# Substitutions in an antibody Fv against a Solimonas DUF1508 protein

The starting design was an antibody Fv modelled against the helices and loops of a DUF1508 domain-containing protein from Solimonas. All structures and binding effects described here were computed, and none was measured.

Target sequence: MAKANYFIRVIHKGREKDYFDFWRRNSTTNAAGEQLNADLVGFEVTQSGNDADDAIASVRRKHAGLQIDTQSVRVDEAA

Starting design: VH: QITLKESGPTLVKPTQTLTLTCTFSGFSLDTEGTRISWIRQPPGKALEWLALIFWDDDKSNNPSLKSRLTVTKDTSKNQVVLTMTNMDPVDTATYYCARSFGSIPLSYWGQGTLVTVSS VL: DIQMTQSPSSLSTSVGDRVTITCRASQGVLEMVAWYQQKPGKAPKLLIYEATNLLSGVASRFSGSGSGTDFTFTISSLQPEDVATYFCQQEWNKHWTFGQGTKLEIK

Modelled complex:
Amino acid sequence: MAKANYFIRVIHKGREKDYFDFWRRNSTTNAAGEQLNADLVGFEVTQSGNDADDAIASVRRKHAGLQIDTQSVRVDEAA
Amino acid sequence: QITLKESGPTLVKPTQTLTLTCTFSGFSLDTEGTRISWIRQPPGKALEWLALIFWDDDKSNNPSLKSRLTVTKDTSKNQVVLTMTNMDPVDTATYYCARSFGSIPLSYWGQGTLVTVSS
Amino acid sequence: DIQMTQSPSSLSTSVGDRVTITCRASQGVLEMVAWYQQKPGKAPKLLIYEATNLLSGVASRFSGSGSGTDFTFTISSLQPEDVATYFCQQEWNKHWTFGQGTKLEIK
């Protein structure tokens, strides 16, 4: 059975509200006046897995203590 | 003073298209952090979110209603318009528009308008 | 996609009693849950946002707690004017969903 690659976004520790504000509320600044961008609030990884749930589980193990945006998961179709 | 008001037909026949207008005052939809939602509630039932439009023209529609929904805004008129195609009696509900700002989701609501879908 | 399940569906209790309503999300939503009060014939009223934040002007007997999947709404001492239906709502994604509601009545 062939595995697929998944793109999964991980939230930087302490940036959970900023991440939500940026990606879900389209905010460009936070309460402290910082400019928000994708790299400030989180990072994207490529993870192989049998399916999306398998890939998410692997990312959780690799990045213990960080939150995963499960709504961000998509399969890499370019393979 | 922030107000929102829904307007449009109160009776629609099955298969017709519903067009509702949310007219608001006391804020600008162009201000960063401002969002307008459409929500409906069948009589005696739970609230159902329909659509969300952002100050920057980003939009999100309830996927269970797919392409039936269109939301547009006219900032110069302080209006947001909902269009819902192929109406059915199950769509009979009170329709609300409501405003979110920043971290605060649905703090200001219109009074709602009952739309009945019947032949 | 994200289901919000409230418990109980209805509740009948006495003035002065502590009221607890729970809401469970089908997947993690961080603290992105709001609580609304709705009286018959009226639009919902926002009470609590981001799980714990009381909206300005809302009585201090209302409170919320929780994160992840399990959320609790509490009325510390029920008043007659608190008779209403209460809804939880998640805003973790851009497809917002509400719980089915909890009808609160006085015995």

Numbering is sequential along each chain. Binder residues carry VH or VL, and all others belong to the target.

The VH loops gathered around target Arg25, Asn26 and Thr28. The VL loops covered Phe20 and Arg24 and reached out to Gln67, Thr70 and Gln71. VL Glu50 formed salt bridges with Lys17 and Arg25, and VL Glu91 also paired with Arg25.

## 1. VL N93T

VL N93T was predicted to improve binding over the starting design and became the current lead. In CDR-L3, the asparagine had rested against target Gln71 and hydrogen-bonded to it. Threonine kept only the packing, so the contacts did not explain the gain.

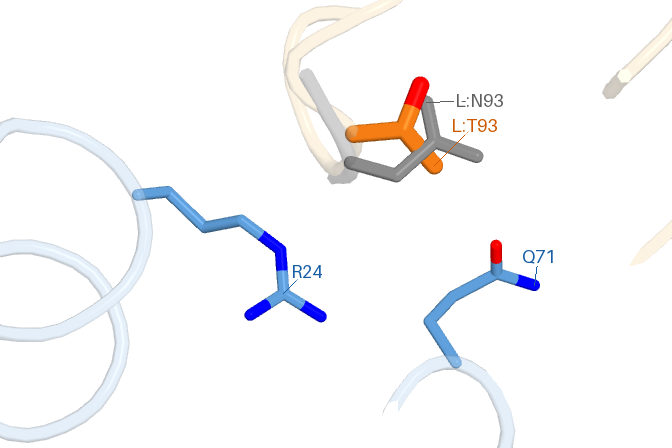
VL N93T beside target Arg24 and Gln71, with the old side chain gray, the new one orange and target residues blue. Each close-up shows one of several predicted models, with close polar atoms joined by dashes; some don't hold up in repeat predictions, and the text doesn't count them.

## 2. VH W55Y and VH S103W

With VH W55Y and VH S103W, computed binding went down relative to the current lead. VH Trp55 had lain against target Arg25 and Asn26, and the backbone of VH Ser103 had hydrogen-bonded to Arg25. The mutant could not be placed reliably, and neither substitution could be blamed alone.

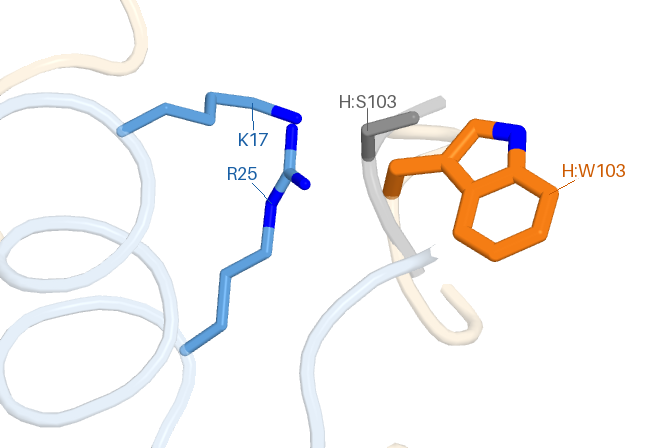
VH S103W with target Lys17 and Arg25.

## 3. VH G102D and VL W92H

Combining VH G102D with VL W92H gave a far poorer predicted binder. The backbone of VH Gly102 had bonded to target Arg25, while VL Trp92 had covered Tyr19 and Phe20 and made a backbone hydrogen bond to Arg24. No dependable pose emerged. Crowding at the glycine site or the smaller ring may have been responsible.

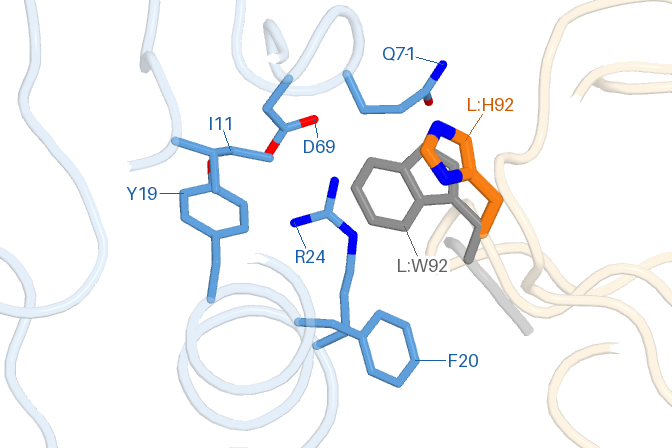
VL W92H laid onto the earlier pose, among target Ile11, Tyr19, Phe20 and Arg24.

## 4. VL E50G

VL E50G was predicted to impair binding severely. This CDR-L2 glutamate had paired with target Lys17 and Arg25, and without it the model found no convincing placement. Those salt bridges probably outweighed any repulsion from nearby Asp21.

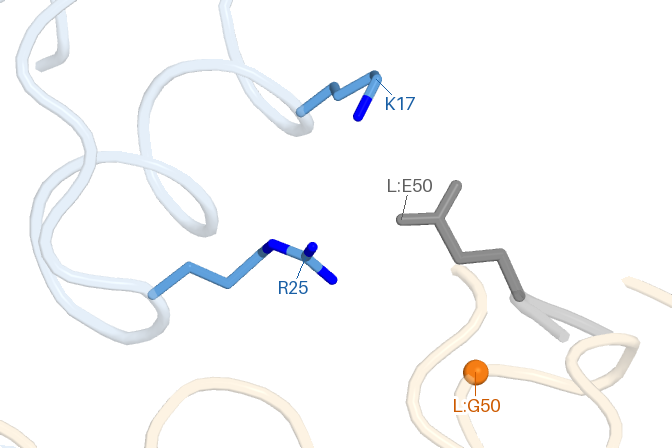
VL E50G near target Lys17 and Arg25.

## 5. VL M32A

Computed binding went up sharply with VL M32A, and this mutant became the current lead. Both methionine and alanine touched target Phe20 from CDR-L1. A methyl group may have let the surrounding loops settle better against the helix, though the contact itself did not show why.

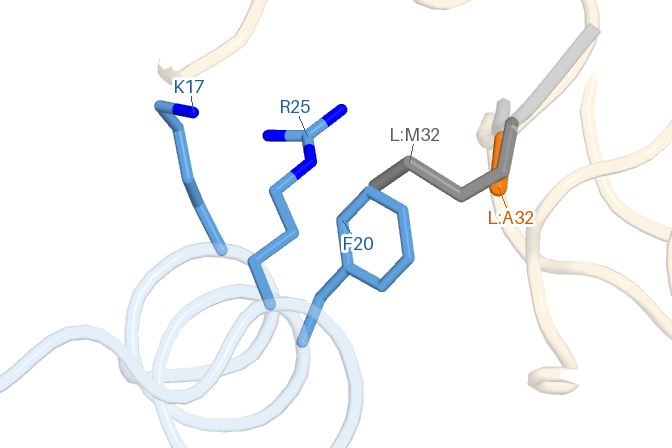
VL M32A facing target Lys17, Phe20 and Arg25.

## 6. VH D58S and VL L30F

The mutant carrying VH D58S and VL L30F was predicted to bind much worse. VH Ser58 preserved the hydrogen bond to target Asn26. VL Phe30 kept the leucine's contact with Glu16 but not with Gln67, and VH Glu32 lost its bond to the Thr28 backbone. The effects of the two substitutions could not be separated.

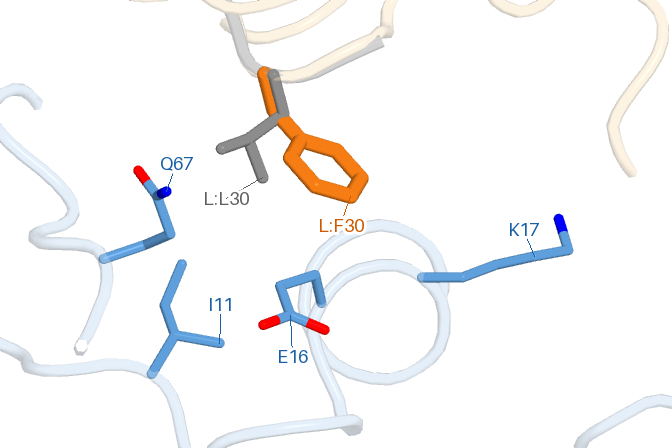
VL L30F with target Ile11, Glu16, Lys17 and Gln67.

## 7. VL K94N

VL K94N made the Fv far less likely to bind, by the model. The CDR-L3 lysine had run alongside target Arg24 and hydrogen-bonded to Asn26, whereas the mutant's placement was uncertain. Asparagine was probably too short to do both jobs.

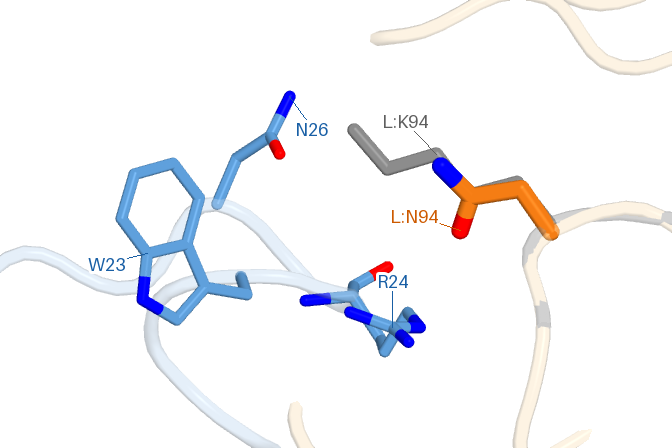
VL K94N overlaid on the earlier pose, beside target Trp23, Arg24 and Asn26.

## 8. VL A32V

VL A32V produced a much poorer predicted binder. Valine still touched target Phe20, but VH Ser103 lost hydrogen bonds to Lys17 and Arg25, and VL Gln27 lost its bond to Gln71. Together with the methionine result, this suggested that bulk beyond alanine disturbed the wider fit.

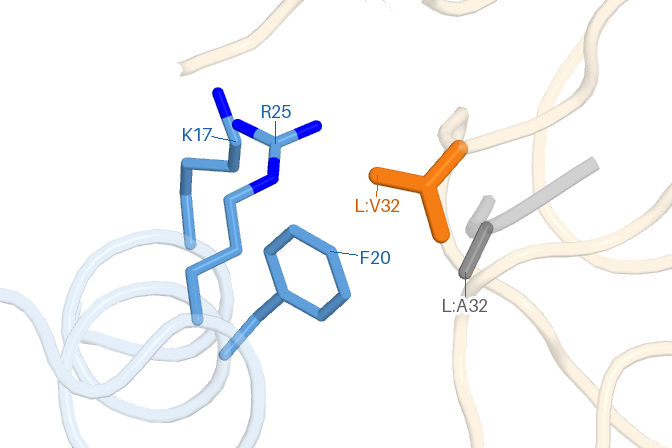
VL A32V next to target Lys17, Phe20 and Arg25.

## 9. VL E91W

With VL E91W, computed binding went down steeply. The glutamate had both contacted target Phe20 and formed a salt bridge with Arg25. Tryptophan gave no trustworthy pose, plausibly because it removed the charge and crowded the centre of the interface.

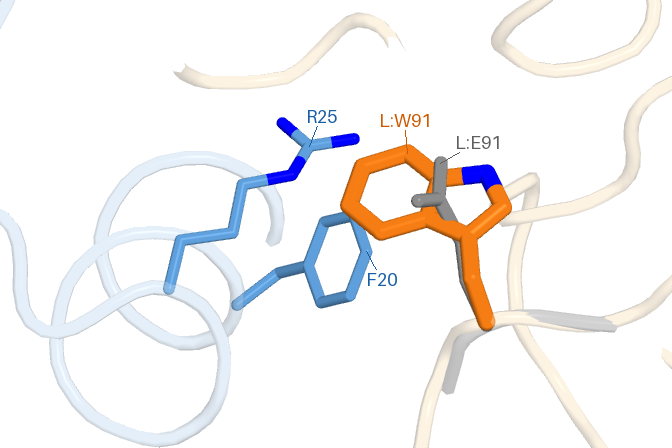
VL E91W placed on the earlier pose, with target Phe20 and Arg25.

## 10. VH F54H

The VH F54H mutant was predicted to bind far worse. Histidine, like phenylalanine, lay against target Arg25 and Asn26. However, VL Lys94 let go of Arg24 and Asn26, and VL Gln27 lost its bond to Gln71. The smaller, more polar ring may have supported the target loop less well.

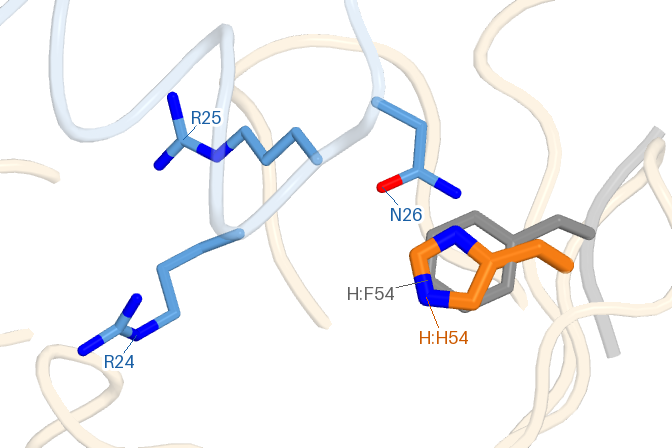
VH F54H against target Arg24, Arg25 and Asn26.

## 11. VL K94D

VL K94D was predicted to impair binding greatly. The lysine had engaged target Arg24 and Asn26, and the aspartate mutant could not be positioned with confidence. An acid might seem a natural partner for Arg24, but both short replacements fared badly, suggesting that lysine's reach or its amine mattered more.

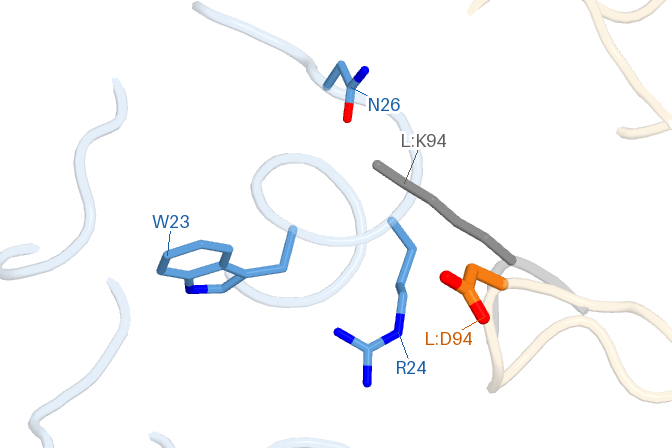
VL K94D laid onto the earlier pose, near target Trp23, Arg24 and Asn26.

## 12. VH F54S and VH S103W

Together, VH F54S and VH S103W left the Fv much less likely to bind, by the model. VH Ser54 lost the ring's contacts with target Arg25 and Asn26. VH Trp103 leaned on Arg24, giving up the serine's hydrogen bonds to Lys17 and Arg25. The Fv shifted, bringing VL Glu31 against Lys17 and Phe20 but breaking the bonds from VH Glu32 to Thr28. The new contacts apparently did not make up for those lost.

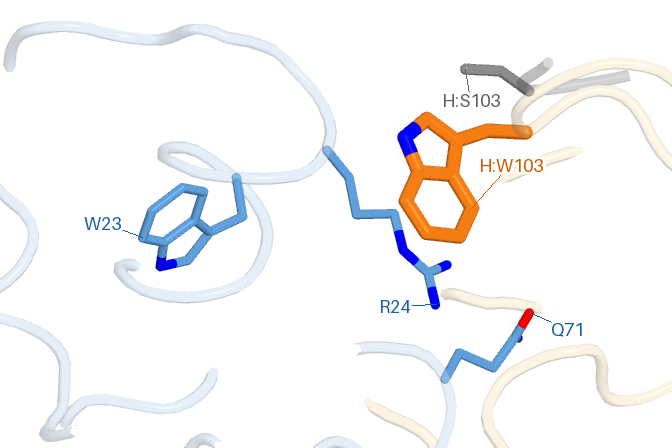
VH S103W with the old binder laid onto the new pose, beside target Trp23, Arg24 and Gln71.

## 13. VL E50D

The VL E50D mutant was predicted to bind worse. Aspartate kept the salt bridges to target Lys17 and Arg25 and no longer sat close to Asp21, so the contacts offered no clear cause. The shorter side chain may have made those bridges with poorer geometry.

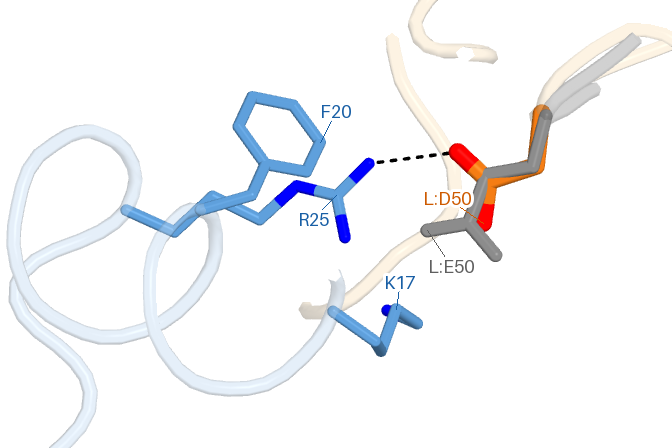
VL E50D with target Lys17, Phe20 and Arg25.

## 14. VL W92Q

Computed binding went down markedly with VL W92Q. In the current lead, the tryptophan spanned target Ile11, Tyr19, Phe20 and Asp69, and its backbone bonded to Arg24. Glutamine left the pose unresolved, probably because it could not replace that broad aromatic surface.

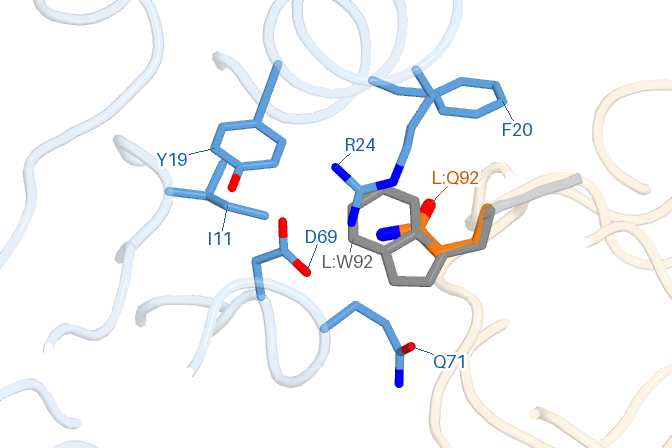
VL W92Q overlaid on the earlier pose, among target Ile11, Tyr19, Phe20, Arg24 and Asp69.

## 15. VL L30V and VL E50D

Pairing VL L30V with VL E50D yielded a far poorer predicted binder. VL Asp50 again held its salt bridges, but VL Val30 only grazed the leucine's partners, target Glu16 and Gln67, and VL Trp92 lost Asp69. Since VL E50D alone had cost less, shortening the leucine probably added to the loss.

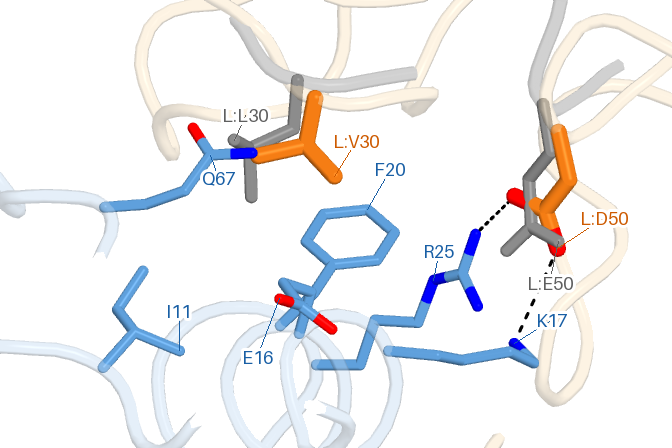
VL E50D and VL L30V with target Glu16, Lys17, Arg25 and Gln67.

## 16. VH D56N and VL E31F

The mutant with VH D56N and VL E31F was predicted to bind better and became the current lead. VH Asn56 gave up the aspartate's hydrogen bond to target Asn26 and merely brushed it. VL Glu31 had made no lasting contact, whereas phenylalanine lay across Glu16, Lys17 and Phe20. VL Glu50 also gained packing against Lys17. Covering more of the helix was a plausible reason, but neither substitution was tested alone.

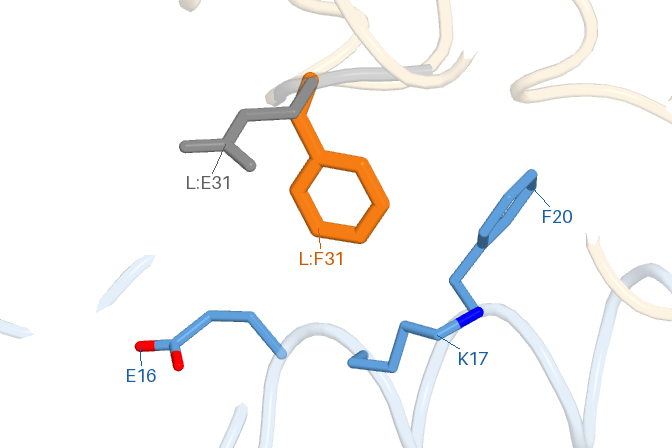
VL E31F beside target Glu16, Lys17 and Phe20.

## 17. VH W55Y

VH W55Y left computed binding essentially unchanged, and the current lead was kept. Tyrosine preserved the contact with target Asn26 and added a hydrogen bond to its backbone. This tolerance hinted that VH S103W had caused the decline in mutant 2, although the backgrounds differed.

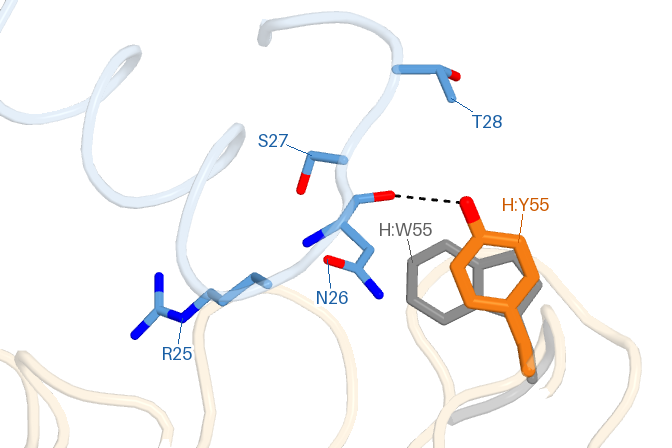
VH W55Y along target Arg25, Asn26, Ser27 and Thr28.

## The final design

The best design was mutant 16, which carried VH D56N, VL E31F, VL M32A and VL N93T. It was predicted to bind far better than the starting design, with a confidently modelled interface.

Final sequence: VH: QITLKESGPTLVKPTQTLTLTCTFSGFSLDTEGTRISWIRQPPGKALEWLALIFWNDDKSNNPSLKSRLTVTKDTSKNQVVLTMTNMDPVDTATYYCARSFGSIPLSYWGQGTLVTVSS VL: DIQMTQSPSSLSTSVGDRVTITCRASQGVLFAVAWYQQKPGKAPKLLIYEATNLLSGVASRFSGSGSGTDFTFTISSLQPEDVATYFCQQEWTKHWTFGQGTKLEIK

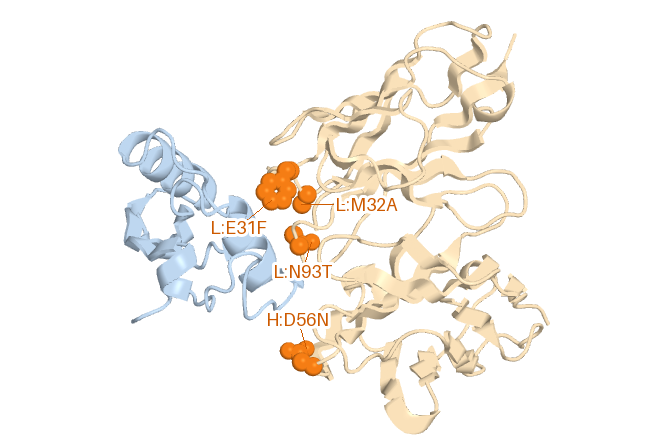
The final complex, with the target pale blue, the binder pale orange and side chains that differ from the start as orange spheres.

## What this target wants from a binder

The predictions favored glutamates facing the target's basic residues: VL Glu50 for Lys17 and Arg25, and VL Glu91 for Arg25. Around Phe20, they favored a broad aromatic at VL 92 and a small alanine at VL 32. Phenylalanine at VL 31 extended this patch, although its predicted benefit was seen only alongside VH D56N. At the edge, leucine at VL 30 appeared to suit Glu16 and Gln67, and threonine at VL 93 was preferred beside Gln71.

Along Arg24 to Asn26, the model favored VL Lys94 and VH Phe54, and accepted either tryptophan or tyrosine at VH 55. Serine at VH 103 supplied hydrogen bonds to Lys17 and Arg25, and both mutants with tryptophan there fared worse.

The predictions argued against shortening or removing the paired glutamates, enlarging VL Ala32, shortening VL Lys94, or trading VL Trp92 or VH Phe54 for smaller, more polar side chains.